User: The target is large ribosomal subunit protein bL21 from Planctomycetota.

Target sequence: MYAIICDGGRQYKVTEGLLVDIDYRETAETGDSIEFDRVLAIGADTGLKLGHPNVSGAKVTAEVVGLEQGKKVFIQKFSRRKNYDARTGHRQKYTRIVIKSINA

Starting nanobody, numbered sequentially: QVQLQESGGGLVQAGGSLRLSCKASGITFPIDYETWYRQAPGKERELVALIRSKGHIVTVDSVKGRFTISRDNVQNTVYLEMNNLKPEDTAVYYCNAYVRPINLDYWGQGTQVTVSS

The two are predicted to dock like this:
């Protein structure tokens, strides 16, 4: 069984026991419980349930593992001086969670 | 050289118990957390339990109350106590260690658990 969830304008395909890096939540701490009520679809052996826009009564429960930082993202800027290649290093922050259950 | 070695798998009847062990050696970076995963035939690998170096534990709901993760820091070994085993728990069980600051996963070779009805 999998779910398609929506968080922060992003969609995630999740299964129980998946580690997922979602958009950073400043207030999220290790051990915090997160419930995703915006479930767009449920896929199971019995078939596909599509939401209109959400699957009614579906919930995905997760728990915060901690903060993650991704690879550095370089912001390339090209000006009229094409020989200038300035890169500003930035590490995108994520909140790492584990999917504990999918309730359809 | 980091090595993770699982042991304790085998064949057990439904309702039985097993204790998996994962001994780590050669770790030169701090472990952030250790994890037990399983992979059943034809399925994707899934996390069943995670333990952070600071002691926080996460257990997925499908095994909650039946499986318990723990760590022995003296022996550098992580355990998975599996009770009330069901045929659905049949899988290869893998130990994983996640280390910082290099953000790297180390994997064991896996141990087979087979639960007969």
């Amino acid at each position: 069984m999998y779910a398609i969830i929506c968080d922060g304008g992003r969609q995630y395909k999740v299964t129980e026991g998946l580690l997922v890096d979602i958009d950073y939540r400043e207030t999220a701490e290790t051990g915090d419980s997160i419930e995703f009520d915006r479930v767009l679809a449920i896929g199971a052996d019995t078939g596909l349930k599509l939401g209109h826009p959400n699957v009614s009564g579906a919930k995905v429960t997760a728990e915060v593992v901690g903060l993650e930082q991704g690879k550095k993202v370089f912001i390339q800027k090209f000006s009229r001086r094409k020989n200038y290649d300035a890169r500003t290093g930035h590490r995108q922050k994520y909140t790492r969670i584990v999917i504990k259950s999918i309730n359809a | 050289q980091v090595q993770l070695q699982e042991s304790g798998g085998g064949l057990v009847q439904a309702g039985g118990s097993l204790r998996l062990s994962c001994k780590a050696s050669g770790i030169t970076f701090p472990i952030d957390y250790e994890t037990w995963y399983r992979q059943a035939p034809g399925k994707e690998r899934e996390l069943v339990a995670l333990i952070r170096s600071k002691g926080h534990i996460v257990t997925v709901d499908s095994v909650k109350g039946r499986f318990t993760i723990s760590r022995d820091n003296v022996q550098n070994t992580v355990y998975l106590e599996m009770n009330n085993l069901k045929p659905e728990d049949t899988a290869v069980y893998y130990c994983n260690a996640y280390v910082r600051p290099i953000n790297l996963d180390y994997w064991g070779q896996g141990t087979q658990v087979t639960v007969s009805s």

Advisor: Every structure and outcome here comes from a computer prediction of the interface, and none from a laboratory measurement.

User: What happens with glutamate in place of Thr59, in the nanobody's CDR2?

Advisor: Predicted affinity is essentially unchanged. Threonine only grazes the target's Lys100, and glutamate does the same, forming no salt bridge despite its opposite charge. The starting design remains the parent sequence, the best so far and the basis for the next mutant.

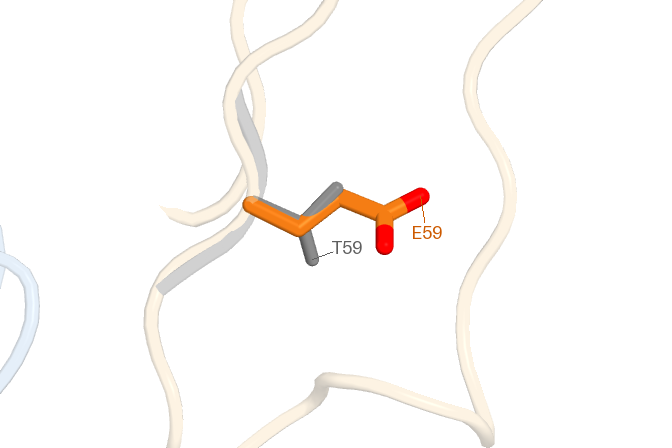
Glutamate in place of Thr59, with the old side chain gray and the new one orange; target residues, blue in these close-ups, are too distant to appear here. Throughout, dashed lines are the polar contacts of just the one model drawn; the text goes by what most predictions agree on, which may be fewer bonds.

User: And threonine in place of Leu50, also in CDR2?

Advisor: That brings a large predicted loss. Leu50 rests against Val65, on a strand of the target, and with threonine the nanobody has no reliable modelled position. A shorter, more polar side chain probably covers that hydrophobic valine poorly.

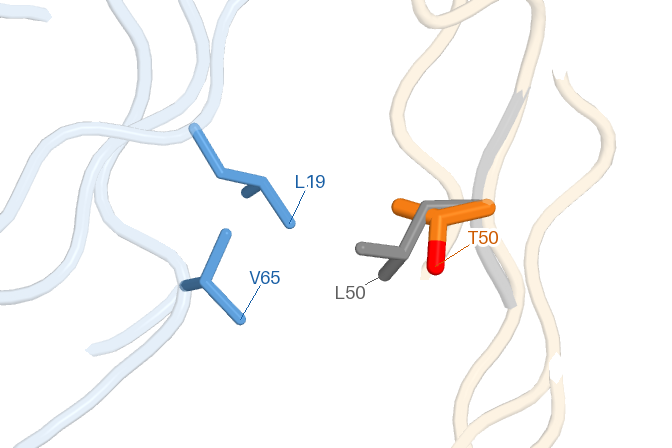
Threonine in place of Leu50, overlaid on the parent's pose, with the target's Leu19 and Val65.

User: What about serine in place of Leu50?

Advisor: Predicted affinity again decreases sharply, and no dependable complex emerges. Serine offers even less nonpolar surface than threonine, which fits the idea that the target's Val65 needs a hydrophobic partner long enough to reach it.

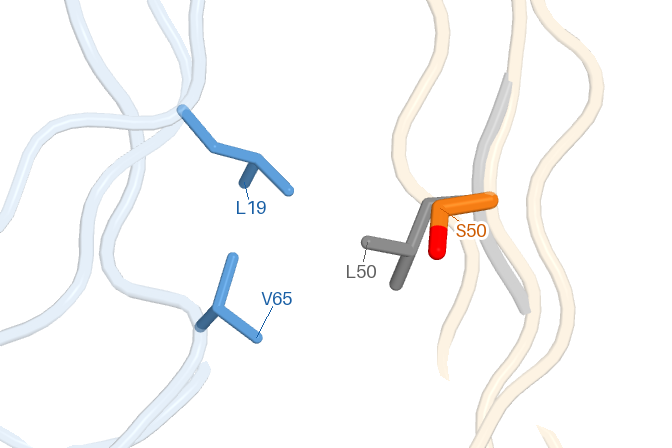
Serine in place of Leu50, overlaid on the parent's pose, with the target's Leu19 and Val65.

User: How does leucine in place of Arg100, in CDR3, fare?

Advisor: It is predicted to impair binding severely. Arg100 makes a salt bridge with the target's Glu68 and a hydrogen bond to the backbone of its Leu67. Leucine's side chain can make neither, which may be why the mutant's placement becomes uncertain.

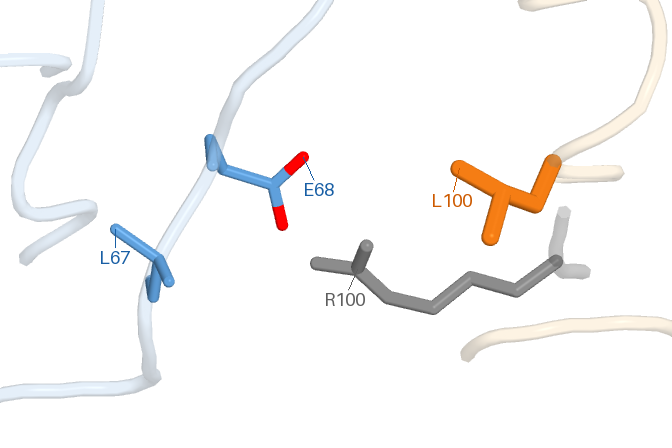
Leucine in place of Arg100, with the target's Leu67 and Glu68.

User: What does glutamine in place of Asn103, in CDR3, do?

Advisor: Predicted affinity increases. Asparagine only brushes the target's Glu68 and Gln69, whereas glutamine hydrogen-bonds to the target's Glu68, Arg91 and Gln69 backbone. One extra methylene seems to bring the amide, both a donor and an acceptor, within reach of these partners. Elsewhere the nanobody's Arg52 stops packing against the target's Thr30 but keeps its hydrogen bond there. This mutant becomes the parent sequence.

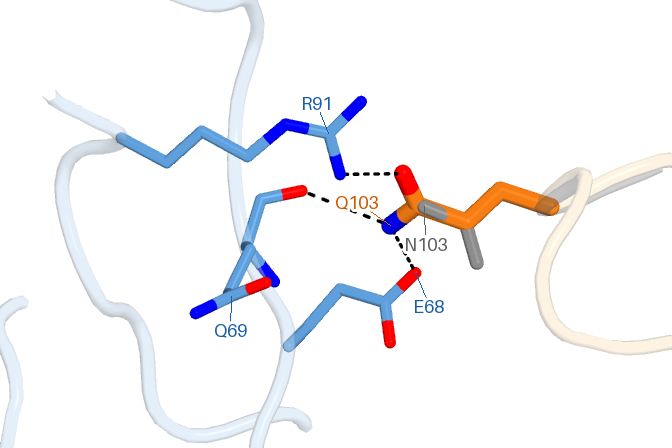
Glutamine in place of Asn103, with the target's Glu68, Gln69 and Arg91.

User: And arginine in place of that new Gln103?

Advisor: There is no appreciable predicted change. Arginine forms a salt bridge with the target's Glu68 and both hydrogen-bonds to and lies against its Gln69. However, the hydrogen bond to the target's Arg91 gives way to two positive charges close together. These effects plausibly cancel, and the parent sequence keeps glutamine.

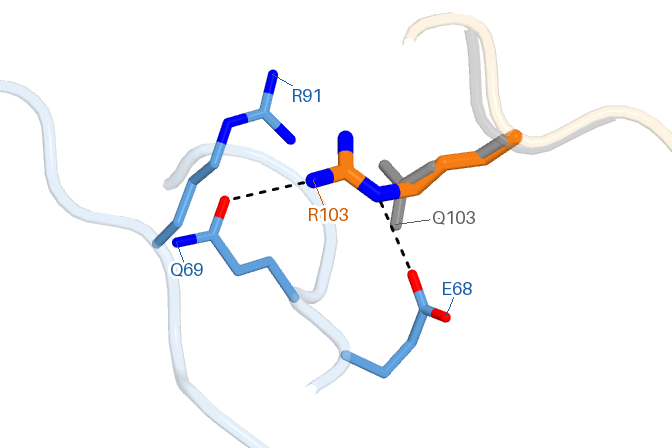
Arginine in place of Gln103, with the target's Glu68, Gln69 and Arg91.

User: What comes of threonine in place of Arg52, in CDR2?

Advisor: The result is a predicted loss. Arg52 hydrogen-bonds to the target's Thr30 and to the backbone of its Val65, while threonine, probably too short, hardly meets either. A backbone hydrogen bond between the nanobody's framework Leu47 and the target's Gly17 also disappears.

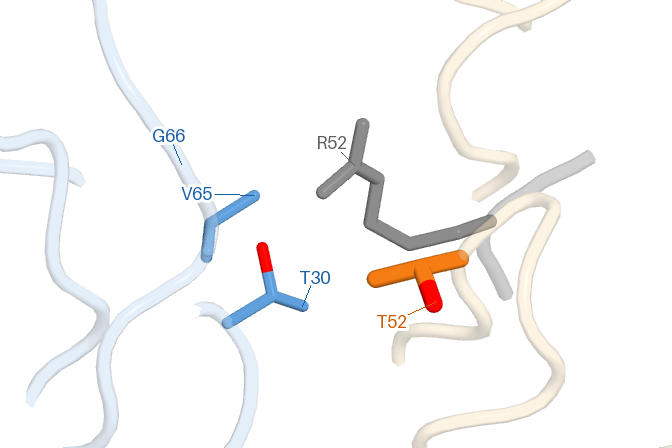
Threonine in place of Arg52, with the target's Thr30, Val65 and Gly66.

User: How about tyrosine in place of Arg100?

Advisor: Predicted affinity decreases greatly. The salt bridge to the target's Glu68 and the bond to its Leu67 backbone are gone, and tyrosine only skims the target's Glu68 and Gln69. The nanobody's Leu47 and Ser62 also lose backbone hydrogen bonds to the target's Gly17 and Glu16, respectively. As with leucine, the missing positive charge is a likely cause.

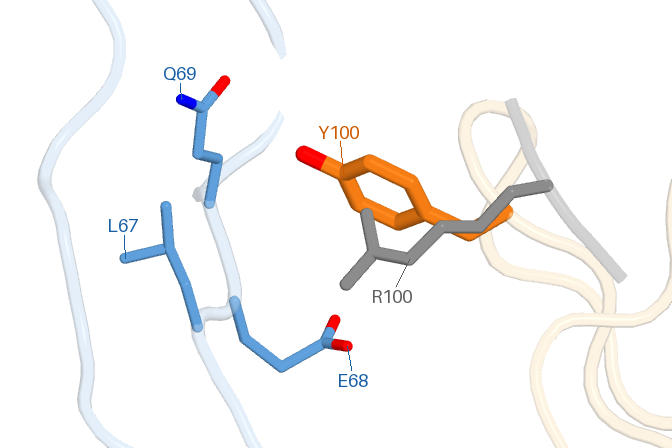
Tyrosine in place of Arg100, with the target's Leu67, Glu68 and Gln69.

User: What is the outcome for phenylalanine in place of Leu50?

Advisor: A large predicted loss, with no trustworthy arrangement of the two proteins. Phenylalanine is hydrophobic, but its rigid ring may not fit where leucine meets the target's Val65. Together with threonine and serine, it suggests that size and shape matter here as well as hydrophobicity.

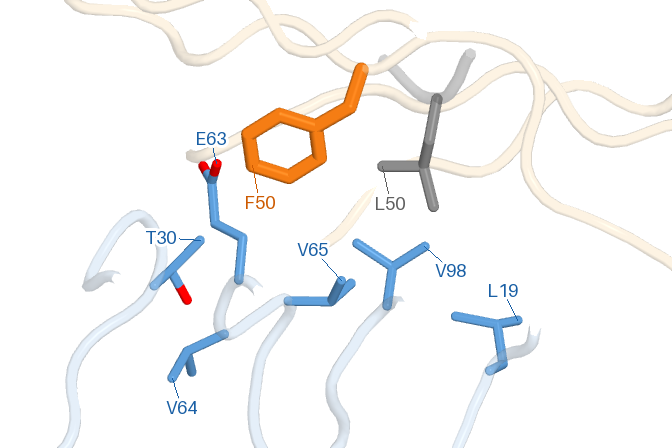
Phenylalanine in place of Leu50, with target residues including Leu19, Val65 and Val98.

User: And serine in place of Arg52?

Advisor: This swap is predicted to impair binding heavily. The complex is no longer well defined, and serine presumably cannot span the distance to the target's Thr30 and Val65 backbone. The contacts don't explain why it fares worse than threonine.

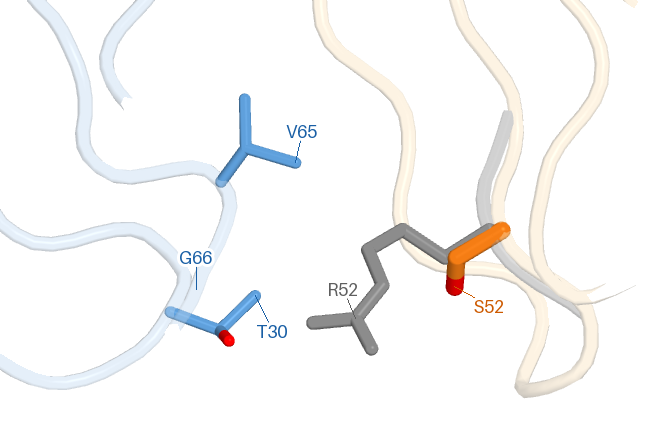
Serine in place of Arg52, overlaid on the parent's pose, with the target's Thr30, Val65 and Gly66.

User: What happens with aspartate in place of Tyr98, in CDR3?

Advisor: Predicted affinity decreases steeply. Tyr98 lies against the target's Glu68 and hydrogen-bonds to it, whereas the mutant finds no convincing position. Aspartate removes the ring and hydroxyl and would put a negative charge near that glutamate, any of which could contribute.

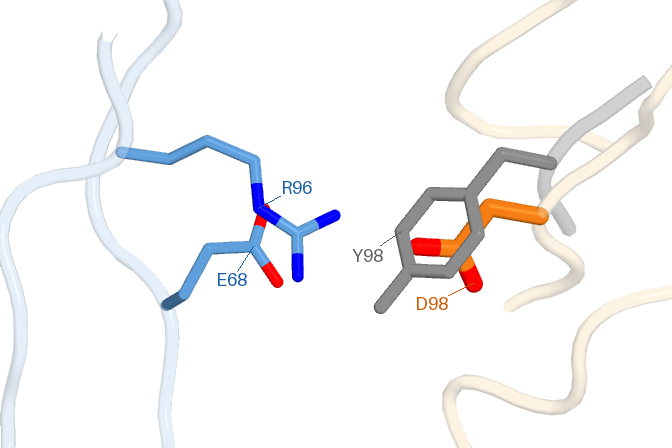
Aspartate in place of Tyr98, with the target's Glu68 and Arg96.

User: What about methionine in place of Arg52?

Advisor: The predicted loss is large. Methionine is long enough to pack against the target's Thr30 and Val65, but it makes neither of arginine's hydrogen bonds. The nanobody's Gln103 also loses its bond to the target's Glu68. Reach alone appears insufficient without a polar tip.

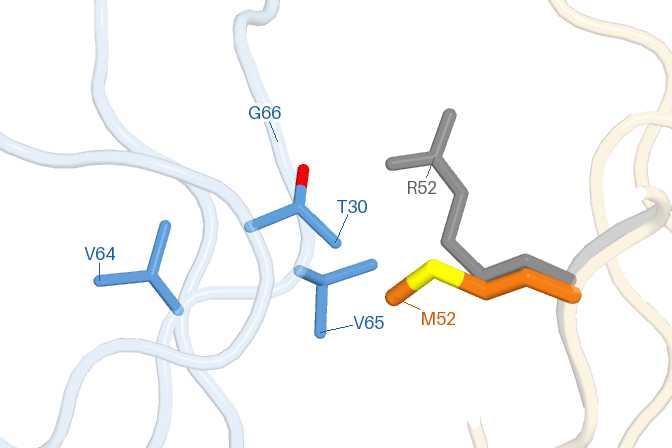
Methionine in place of Arg52, with the target's Thr30, Val64, Val65 and Gly66.

User: How does tryptophan in place of Tyr98 turn out?

Advisor: It is predicted to impair binding greatly. Tyrosine's packing and hydrogen bond with the target's Glu68 give way to glancing contact with the target's Glu68 and Arg96, and the nanobody's Gln103 loses its bond to that glutamate too. Being aromatic seems not to be enough, as the position probably depends on tyrosine's shape and hydroxyl.

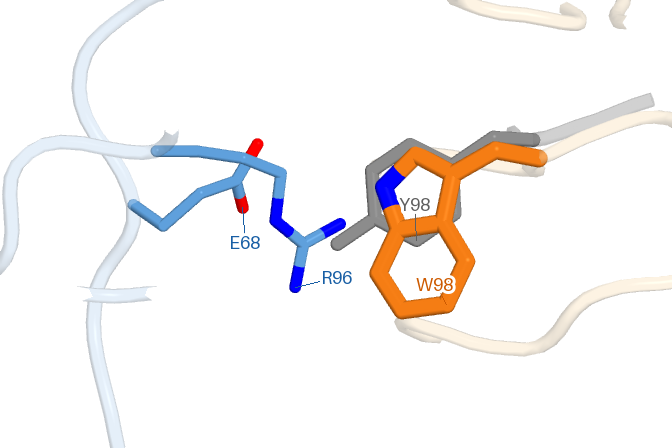
Tryptophan in place of Tyr98, with the target's Glu68 and Arg96.

User: And phenylalanine in place of Tyr33, in CDR1?

Advisor: That gives a large predicted loss. Tyr33 sits against the target's Val65 and hydrogen-bonds to its Arg96. Phenylalanine lacks only the hydroxyl, yet the modelled pose becomes unreliable, which points to that hydrogen bond as an important anchor.

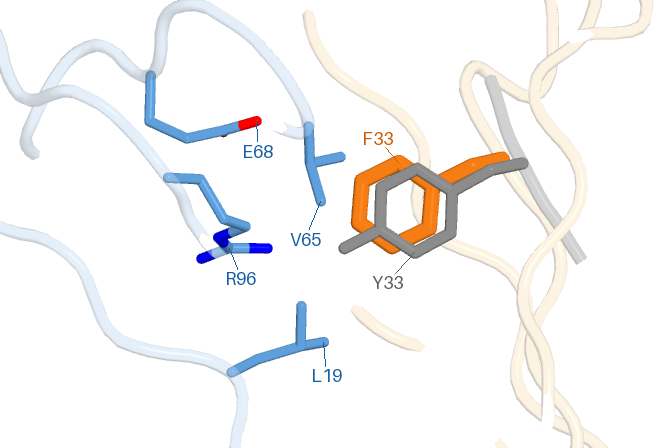
Phenylalanine in place of Tyr33, with the target's Leu19, Val65, Glu68 and Arg96.

User: What does tryptophan in place of Arg52 do?

Advisor: Predicted affinity decreases drastically, with no credible binding arrangement. The rigid indole probably cannot reproduce arginine's bonds to the target's Thr30 and Val65 backbone. Short, flexible nonpolar and aromatic replacements all fall behind, suggesting that this position needs both length and hydrogen-bond donors at the tip.

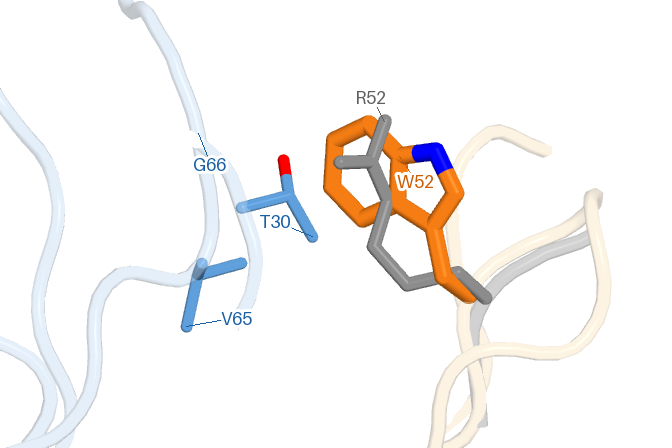
Tryptophan in place of Arg52, with the target's Thr30, Val65 and Gly66.

User: How about isoleucine in place of Val58, in CDR2?

Advisor: This swap is predicted to improve binding. Valine packs against the target's Glu63, Val98 and Lys100, and isoleucine keeps all of these while also reaching the target's Val65. Its extra carbon likely fills a little space on these strands while preserving the branched shape. The mutant, which also carries Gln103, becomes the parent sequence.

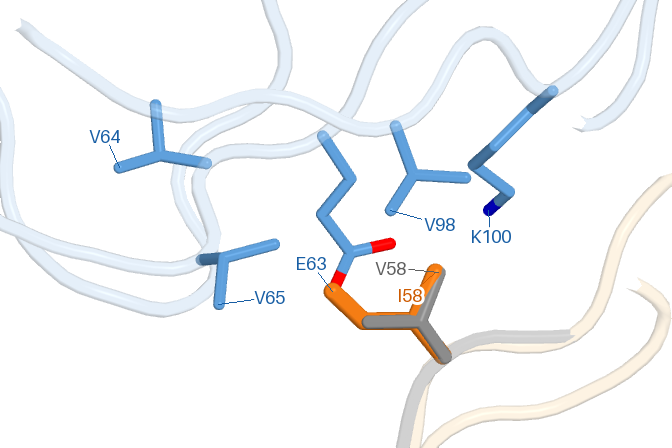
Isoleucine in place of Val58, with the target's Glu63, Val64, Val65, Val98 and Lys100.

User: And tyrosine in place of that Ile58?

Advisor: There is a large predicted loss, and the nanobody's position on the target is left in doubt. The space that isoleucine occupies against the target's Glu63, Val65, Val98 and Lys100 may be too tight for an aromatic ring.

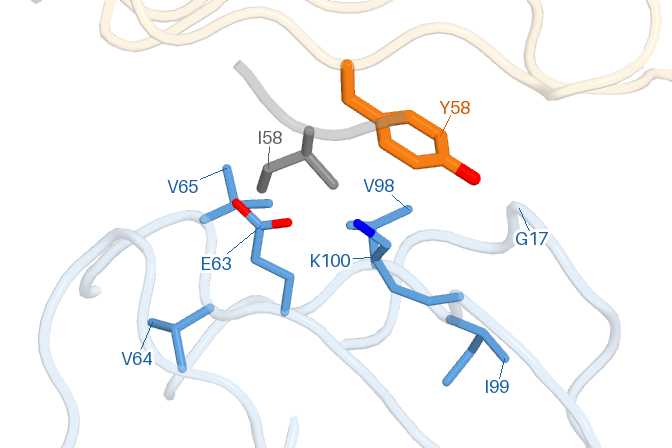
Tyrosine in place of Ile58, with target residues including Glu63, Val65, Val98 and Lys100.

User: What happens with tyrosine in place of Arg100, now that the parent sequence has Ile58?

Advisor: Predicted affinity decreases, though by less than with the earlier parent. Here Arg100's contact is the salt bridge with the target's Glu68, and tyrosine makes no lasting contact with the target at all. That again suggests the charge matters, but the contacts don't establish why the penalty is smaller.

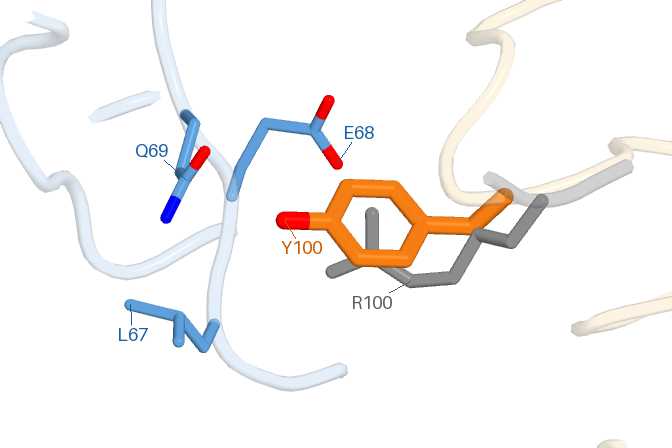
Tyrosine in place of Arg100 in the Ile58 parent, with the target's Leu67, Glu68 and Gln69.

User: What about glutamate in place of Ile58?

Advisor: It is predicted to impair binding severely, leaving no well-supported complex. Glutamate would bring a negative charge against the target's nonpolar Val65 and Val98 and near its acidic Glu63. The target's nearby Lys100 apparently does not compensate.

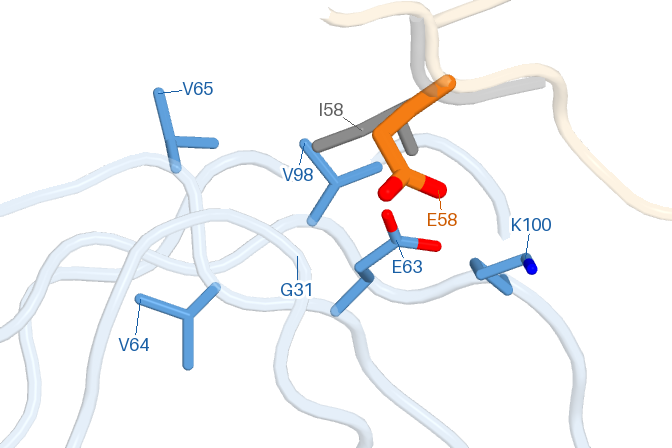
Glutamate in place of Ile58, overlaid on the parent's pose, with target residues including Glu63, Val65, Val98 and Lys100.

User: Which design comes out best overall?

Advisor: The one with glutamine in place of Asn103 and isoleucine in place of Val58. It shows a large predicted gain over the starting nanobody, and its interface is modelled with confidence.

Its sequence is: QVQLQESGGGLVQAGGSLRLSCKASGITFPIDYETWYRQAPGKERELVALIRSKGHIITVDSVKGRFTISRDNVQNTVYLEMNNLKPEDTAVYYCNAYVRPIQLDYWGQGTQVTVSS

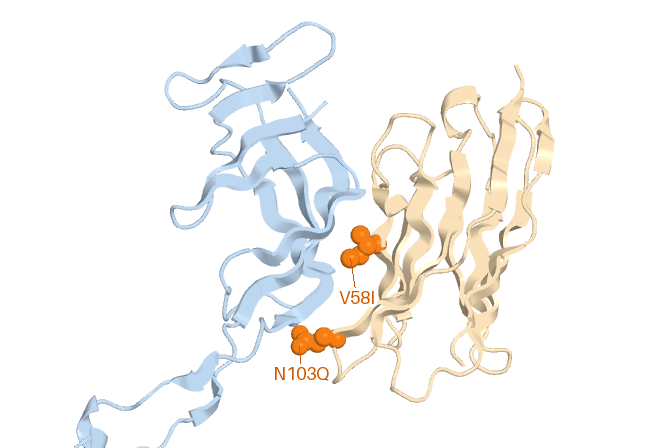
The whole final complex, with the target pale blue, the nanobody pale orange and the changed side chains, Ile58 and Gln103, as orange spheres.

User: So what does this target want from a binder?

Advisor: The predictions favor close-fitting aliphatic side chains over the target's Val65 and Val98, with leucine at nanobody position 50 and isoleucine at 58. Around them they favor well-placed hydrogen bonds, from the nanobody's Tyr33 to the target's Arg96 and from its Arg52 to the target's Thr30 and Val65 backbone.

The target's Glu68 is the polar hub, met by the nanobody's Tyr98, the positive charge of Arg100 and the amide of Gln103. Arginine does about as well at 103, and position 59 accepts either threonine or glutamate.

The nanobody's His56 also bonds to the target's Glu63, and its framework residues Leu47, Asp61 and Ser62 bond to the target's Gly17, Lys100 and Glu16, respectively. No mutant tests those positions, so their importance is unknown.

The predictions disfavor small polar residues or phenylalanine at 50, tyrosine or glutamate at 58, and giving up either tyrosine, at 33 and 98, or either arginine, at 52 and 100. Both predicted gains come from adding a single carbon to a side chain while keeping its chemistry.